The target is the bacterial osmotically inducible protein OsmC.

Target sequence: MGSFKVSFPGNKKVDVAFQNFEIKTDQSVKNGGDETAPEPFAVFLSSLAACAGIYAKSFCDTRNLSTENMQLFLDVSFKKGQSHMEEIKIRLHVDSNFPEKYIKPIIKAMEGCAVKNQLHPDIRTDTSVIYPDQG

Starting minibinder sequence: SPYIEELSPEEREVAELIVEFLGLEPGDEEFLRELIEAVRRHVESGEDVEEAFRRILERHDDPSEFEVSAFFRGFAEELRRALERMRRREQ

A model of the two together, with the target as the first chain:
């Protein structure tokens, strides 16, 4: 993976380069930034969401299941008085023809994400599949 | 399946997880046999089962990185219990 190089292009912007990639971060206006890019914590959460997403995508590709109408959401919660996350909730929205036999396996696939496995064990995770008529 | 009926109860438990995860059909018996043999070698001699699964899946043109990770990490608790029971039966 190599080194992650941090640079400071102005104001509250903090850019991170590694290999041939670059990730941009900023701060909200409330926190004195220009809101031109996500805050660092949002980039961290994005990595968890993307990891679950590629596992779901790979699961579907291998089984010739379409991801065209599939959406994945990641939400986090904090317990009052704590600075760390209490729970990470992942919800995969599927269309009505998603085979029921694949519900448990695709949940297990998303739970196999290597990034999530680096988290402190006290952070709960809840992964579920949502059909369109579950209002 | 005739092959699944030949397995011990503990081996069958692992086979059922594999079948469920990969969506195997009755015609996939040889594929299942390869995977279960890798599990047996792991239990008997400590051979790296994840690497063996990776090699088997690659020969069948599956994306082994994600499938192996998802299976072993997603079913970690179920596999831990089943492999422990297989080890006890070997004693």
């Amino acid at each position: 993976m190599g080194s992650f190089k941090v640079s400071f292009p102005g104001n509250k912007k903090v850019d991170v380069a590694f290999q041939n990639f670059e990730i941009k971060t900023d701060q909200s206006v409330k926190n004195g930034g220009d809101e031109t890019a996500p805050e660092p914590f949002a980039v961290f959460l994005s990595s968890l969401a993307a990891c679950a997403g590629i596992y779901a995508k790979s699961f579907c590709d291998t089984r010739n299941l379409s991801t065209e109408n599939m959406q994945l959401f990641l939400d986090v919660s904090f317990k009052k008085g704590q600075s760390h996350m209490e729970e990470i909730k992942i919800r995969l929205h599927v269309d009505s023809n998603f085979p029921e036999k694949y519900i448990k396996p695709i949940i297990k696939a998303m739970e196999g994400c290597a990034v999530k496995n680096q988290l402190h064990p006290d952070i709960r995770t809840d992964t579920s599949v949502i059909y369109p008529d579950q209002g | 399946s005739p092959y699944i009926e030949e397995l011990s109860p503990e081996e069958r438990e692992v086979a059922e997880l594999i079948v469920e995860f990969l969506g195997l059909e009755p015609g996939d018996e040889e594929f299942l046999r390869e995977l279960i043999e890798a599990v047996r070698r792991h239990v008997e001699s400590g051979e790296d089962v994840e690497e063996a699964f990776r090699r088997i899946l690659e020969r069948h043109d599956d994306p082994s990185e994600f499938e192996v990770s998802a299976f072993f990490r997603g079913f970690a608790e179920e596999l831990r219990r089943a492999l422990e029971r297989m080890r006890r039966r070997e004693q």

All structures and outcomes here are computed predictions, not measurements, and real binding may differ.

## Mutant 1: E20→Q

With E20→Q in binder helix 2, predicted affinity decreases relative to the starting design. E20 lies against target K104 and forms a salt bridge with it. Glutamine has a similar size but no charge, so losing that pairing is a plausible cause, although the mutant's placement is too uncertain to assign new contacts.

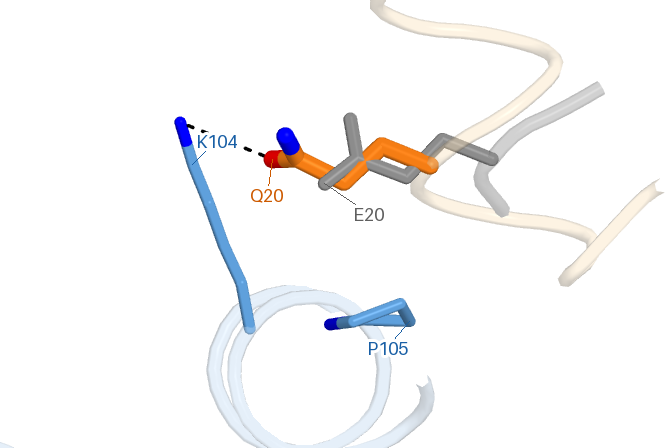
E20→Q near target K104 and P105, with the old side chain in gray, the new one in orange and target residues in blue. Dashes in these pictures mark polar contacts in a single prediction; some don't hold up in repeat predictions, and the text doesn't count them.

## Mutant 2: F66→D

The calculation disfavors F66→D in binder helix 5. The phenylalanine ring rests on target I54, Y55 and S58, while the mutant has no reliable bound arrangement. A short, charged aspartate is probably a poor cover for this largely nonpolar patch.

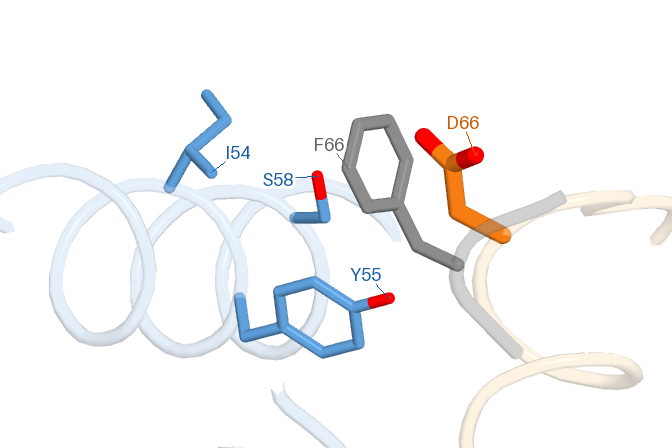
F66→D beside target I54, Y55 and S58.

## Mutant 3: E20→I

E20→I lowers predicted affinity, and the starting design remains the current lead. Isoleucine cannot reproduce the glutamate's salt bridge to target K104, which again suggests that the charge matters. Its own contacts are unknown because the mutant cannot be positioned with confidence.

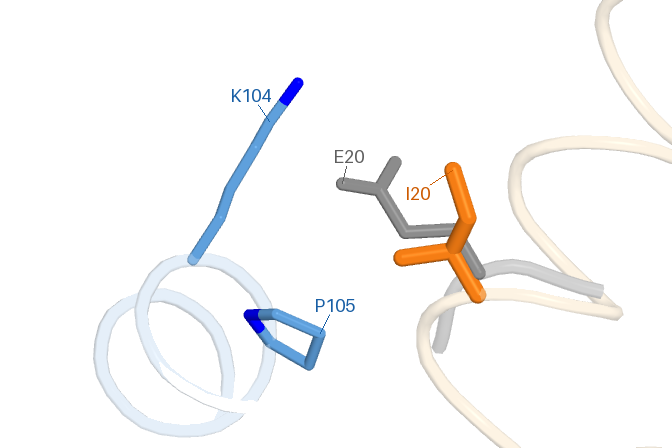
E20→I laid onto the starting design's pose, with target K104 and P105.

## Mutant 4: D62→I

Predicted affinity increases greatly with D62→I, in a binder loop. Both residues only graze target T62, and elsewhere binder S69 loses its packing against target Y55, so the contacts do not explain the gain. An effect on the loop's shape is possible but unproven. This mutant becomes the current lead, and I62 is carried forward.

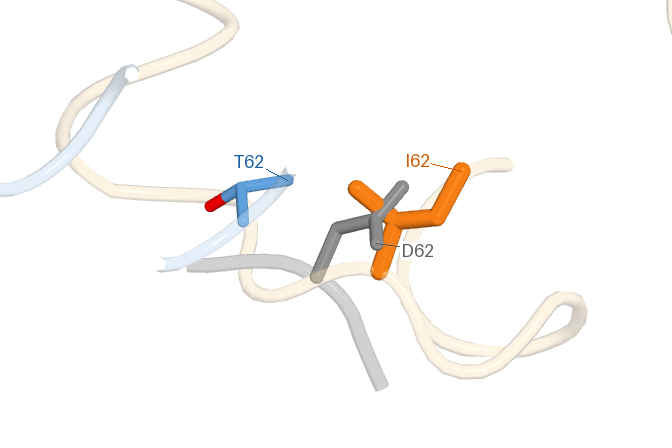
Binder D62→I next to target T62.

## Mutant 5: F75→Y

F75→Y in binder helix 5 is favored by the calculation. Phenylalanine lies against target K104 and K108, whereas tyrosine keeps only K108, and binder F21 loses its contact with target P105. The added hydroxyl may suit these charged surroundings while the ring still covers the lysine's hydrocarbon stem, but no new contact confirms this. The current lead now carries I62 and Y75.

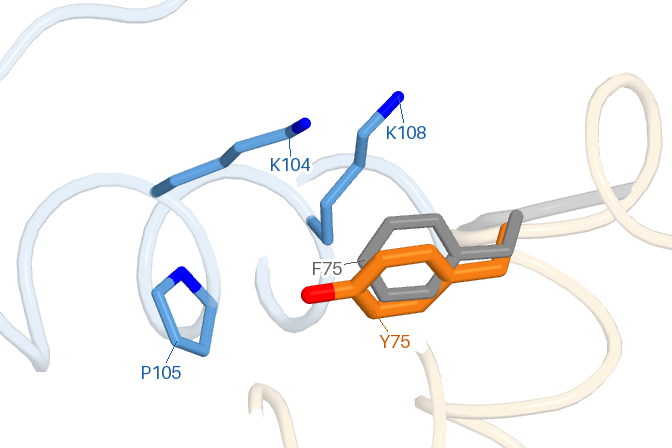
F75→Y among target K104, P105 and K108.

## Mutant 6: L22→M

L22→M in binder helix 2 leaves predicted affinity about the same and is not kept. Either hydrophobic side chain only brushes target R63 and Y102, which may explain the tolerance. Elsewhere, binder F21 regains target P105, and binder E67 stops resting against target T62.

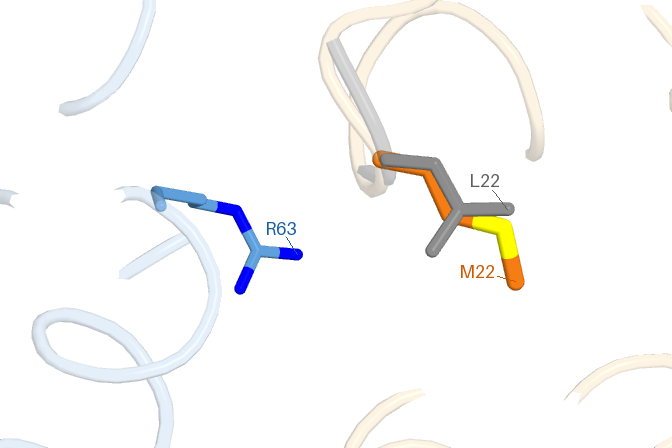
L22→M near target R63.

## Mutant 7: R73→M

The calculation is indifferent to R73→M in binder helix 5, so the current lead keeps arginine. R73 sits against target G112, and methionine holds that contact while also reaching target N117. The positive charge appears dispensable, and the extra contact brings no evident net benefit.

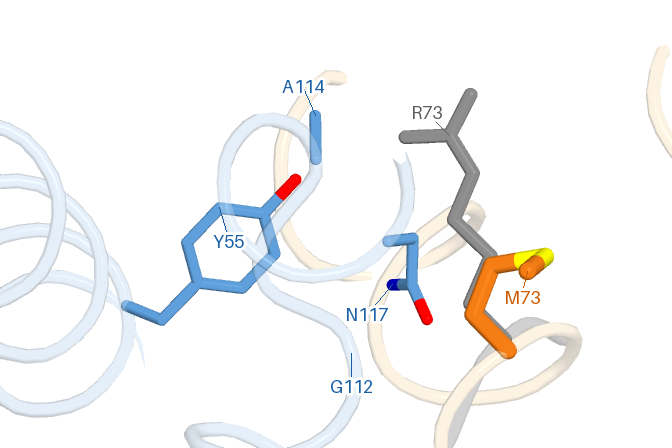
R73→M with target Y55, G112, A114 and N117.

## Mutant 8: E78→D

Predicted affinity holds steady with E78→D in binder helix 5. Aspartate is one methylene shorter but preserves the salt bridge to target K108, perhaps because the flexible lysine can meet either acid. E78 stays in the current lead.

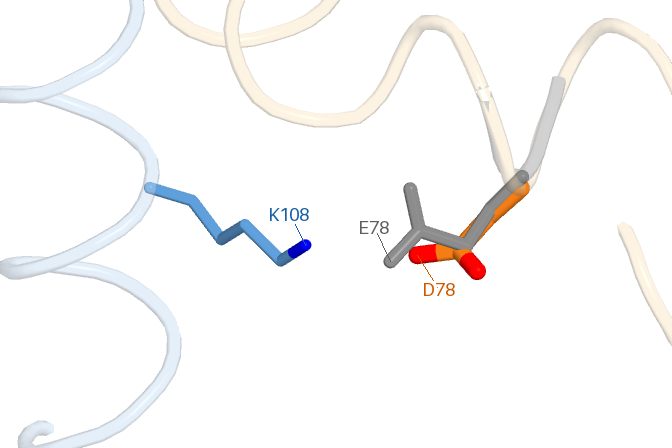
E78→D opposite target K108.

## Mutant 9: R73→K

R73→K makes no appreciable difference to predicted affinity and is not adopted. Lysine lies against target G112 just as arginine does. Glycine has no side chain and leaves its backbone exposed, so the stem of either residue can probably cover it.

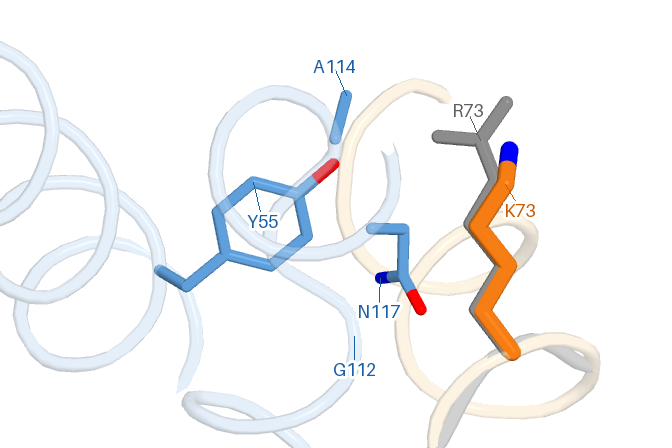
R73→K alongside target Y55, G112, A114 and N117.

## Mutant 10: Y75→Q

Predicted affinity decreases sharply with Y75→Q. Glutamine keeps the tyrosine's contact with target K108 and adds a hydrogen bond to it. However, binder E20 loses its packing against target K104 and P105, and binder F21 trades target F59 for P105 and K108. The aromatic ring may support the neighboring helix 2 contacts in a way that a hydrogen bond cannot replace.

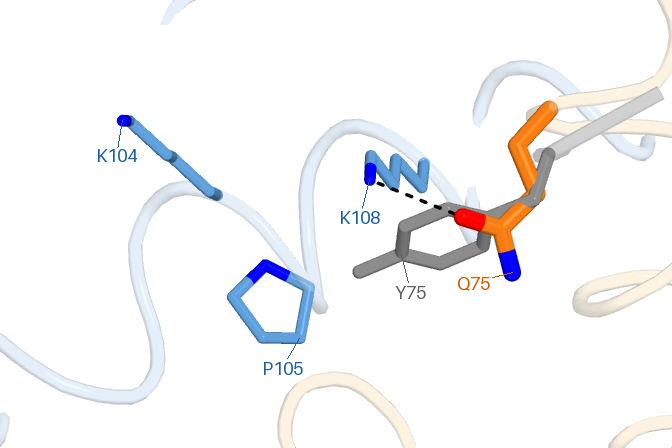
Y75→Q with target K104, P105 and K108.

## Mutant 11: Y75→M

Y75→M is strongly disfavored by the calculation. Methionine still touches target K108, while target P105 gains contact with binder F21 and loses it with binder E20. Since both a polar and a nonpolar flexible chain fare badly, this position seems to need the broad, rigid shape of a ring.

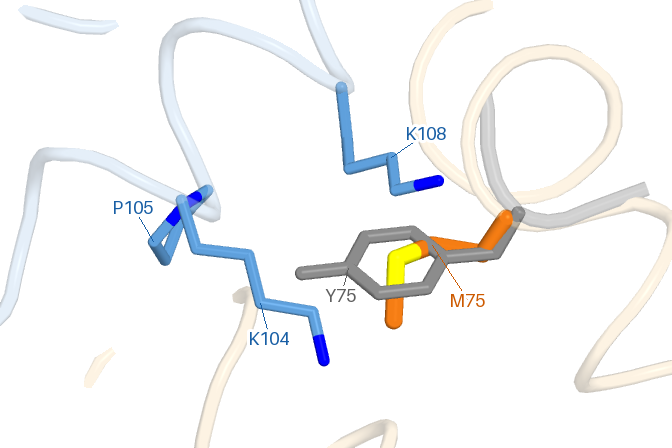
Y75→M beside target K104, P105 and K108.

## Mutant 12: G74→D

G74→D in binder helix 5 brings a large decrease in predicted affinity. In the current lead, glycine only skims target K108 and G112, whereas aspartate presses against K108 and makes a backbone hydrogen bond with it. Hydrogen bonds also appear from the binder's G23 backbone to target K101 and from binder E67 to target T62.

Meanwhile, binder F21 loses target F59, and binder F66 loses target I54 and Y55. The added side chain probably shifts the binder, giving up nonpolar packing that the new polar contacts cannot repay.

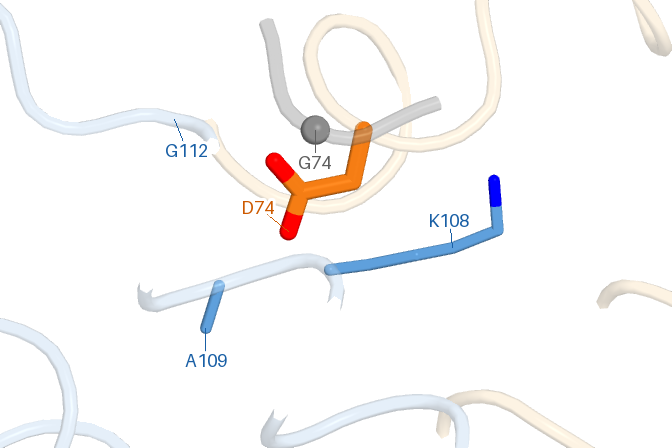
G74→D facing target K108, A109 and G112.

## Mutant 13: A70→L

The calculation heavily disfavors A70→L in binder helix 5. Alanine nestles against target Y55 and A109, and leucine retains both while adding target F59. The contacts alone do not account for the drop. One possibility is that leucine crowds a space better suited to a methyl group.

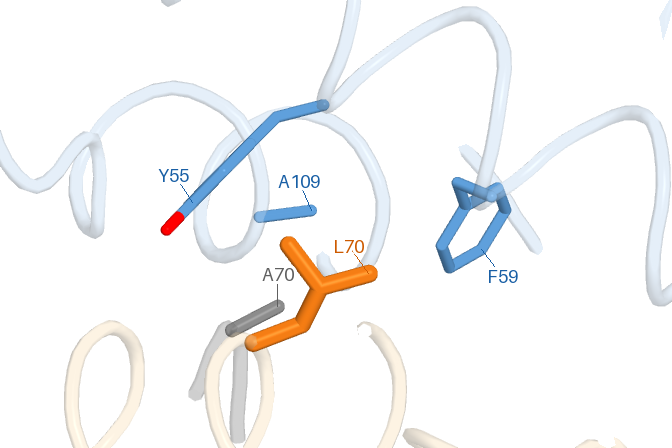
A70→L among target Y55, F59 and A109.

## Mutant 14: E67→H

With E67→H in binder helix 5, predicted affinity falls steeply. Both residues rest on target T62, but the salt bridge to target R63 becomes a hydrogen bond. Binder I62 and R73 gain packing against target T62 and N117, respectively, and binder S69 gains a hydrogen bond to the backbone of target G112. These additions apparently cannot offset replacing an acid with a mostly neutral histidine next to arginine.

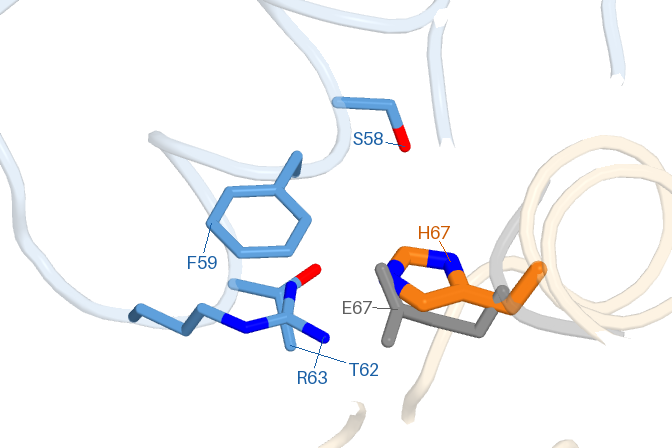
E67→H with target S58, F59, T62 and R63.

## Mutant 15: F66→V

F66→V decreases predicted affinity. Valine keeps the ring's contacts with target Y55 and S58 but does not reach I54, while binder S69 picks up a hydrogen bond to the target's G112 backbone. Together with the aspartate result, this suggests that the patch calls for bulk as well as hydrophobicity.

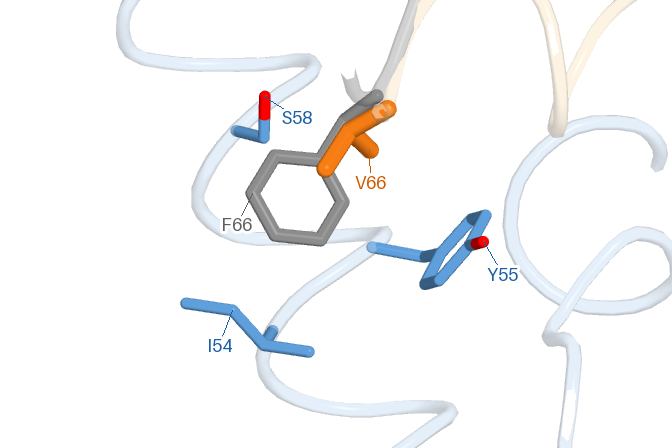
F66→V next to target I54, Y55 and S58.

## Mutant 16: E78→R

E78→R is disfavored by the calculation. The salt bridge to target K108 disappears, and arginine finds no lasting partner on the target, although binder F21 regains target P105. Given that aspartate is tolerated, the sign of the charge seems more important here than exact length.

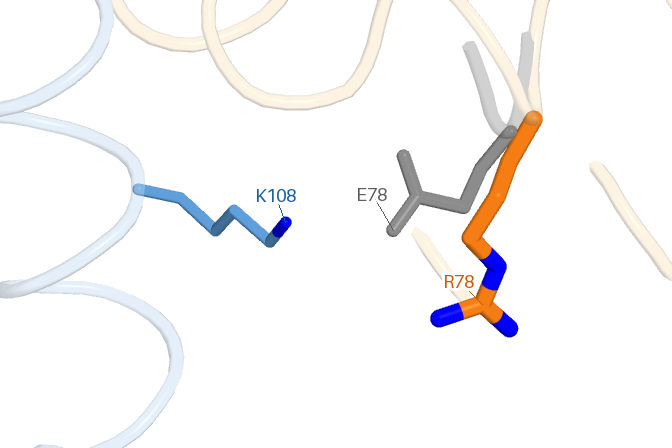
E78→R near target K108.

## Mutant 17: E25→D

Predicted affinity is essentially unchanged by E25→D, in a binder loop. Glutamate forms a salt bridge with target K101, while the shorter aspartate makes no consistent target contact. This bridge probably contributes little, as is common for charge pairs on mobile loops. The current lead retains E25.

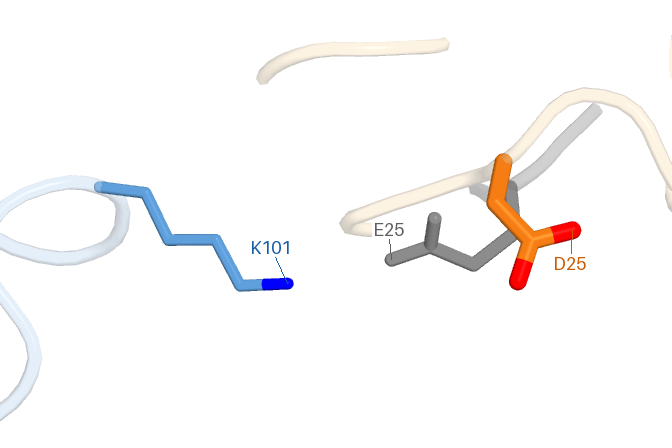
E25→D with target K101.

## Mutant 18: R73→Q

R73→Q is neutral in the calculation and is not carried forward. Glutamine takes over the arginine's contact with target G112. Charged, nonpolar and neutral polar chains all behave alike here, suggesting that a long, flexible side chain is sufficient.

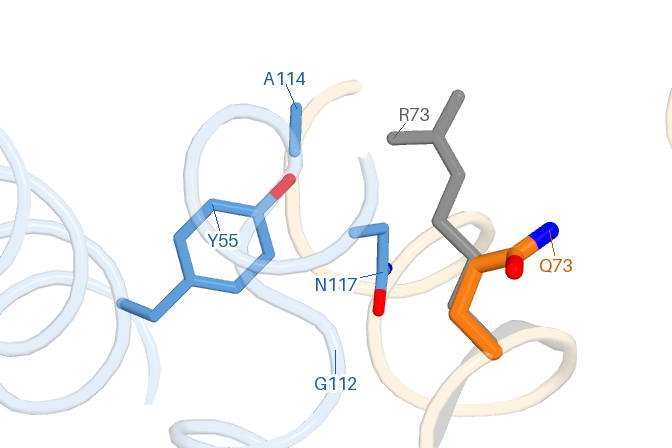
R73→Q near target Y55, G112, A114 and N117.

## Mutant 19: E20→V

E20→V causes a large drop in predicted affinity. In the current lead, E20 lies across target K104 and P105 and forms a salt bridge with K104. Valine keeps only P105, which binder F21 now also touches. Loss of the lysine pairing is the likely cause, consistent with the results for glutamine and isoleucine.

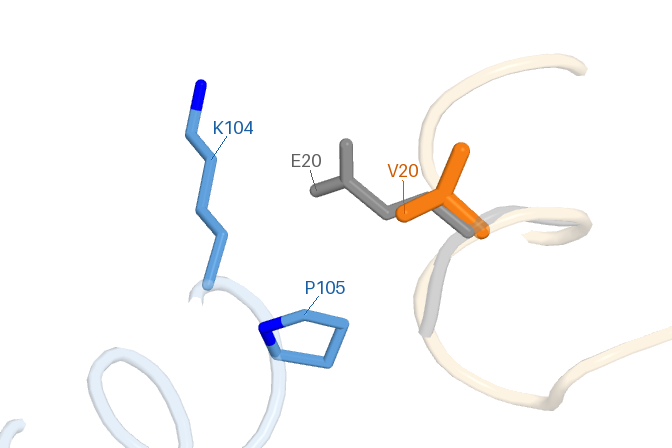
E20→V beside target K104 and P105.

## Final design

The best design overall is mutant 5, which carries D62→I and F75→Y. Its predicted affinity is far higher than that of the starting design, and its interface is modelled with confidence.

Final sequence: SPYIEELSPEEREVAELIVEFLGLEPGDEEFLRELIEAVRRHVESGEDVEEAFRRILERHDIPSEFEVSAFFRGYAEELRRALERMRRREQ

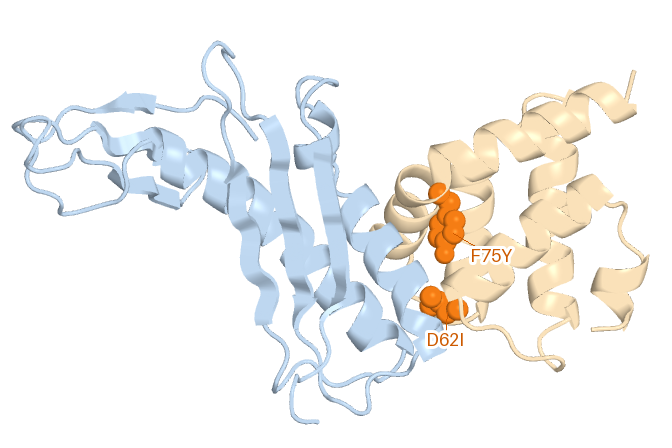
The whole final complex, with the target in pale blue, the binder in pale orange and the substituted side chains I62 and Y75 as orange spheres.

## What the predictions favor against OsmC

The predictions favor a binder whose helix 5 fits closely against the target's helices, with large and small side chains in specific places. Binder position 66 does best with phenylalanine over target I54, Y55 and S58, and position 75 with an aromatic ring, preferably tyrosine, against target K108. Between them, the small A70 and G74 are strongly preferred to leucine and aspartate, respectively. Binder F21 on target F59 and binder S69 on target Y55 also belong to the modelled interface, though neither is tested by substitution.

Around these contacts, the calculation favors acids facing the target's basic residues: binder E20 with target K104, binder E67 with target R63, and either glutamate or aspartate at binder position 78 with target K108. Isoleucine is much preferred to aspartate at binder loop position 62, for reasons the contacts leave open. Binder positions 22, 25 and 73 tolerate the substitutions tried.

The changes predicted to be worth avoiding are removing the negative charge at binder positions 20, 67 or 78, replacing the rings at 66 or 75 with nonaromatic side chains, and adding bulk at 70 or 74, even when doing so creates new contacts.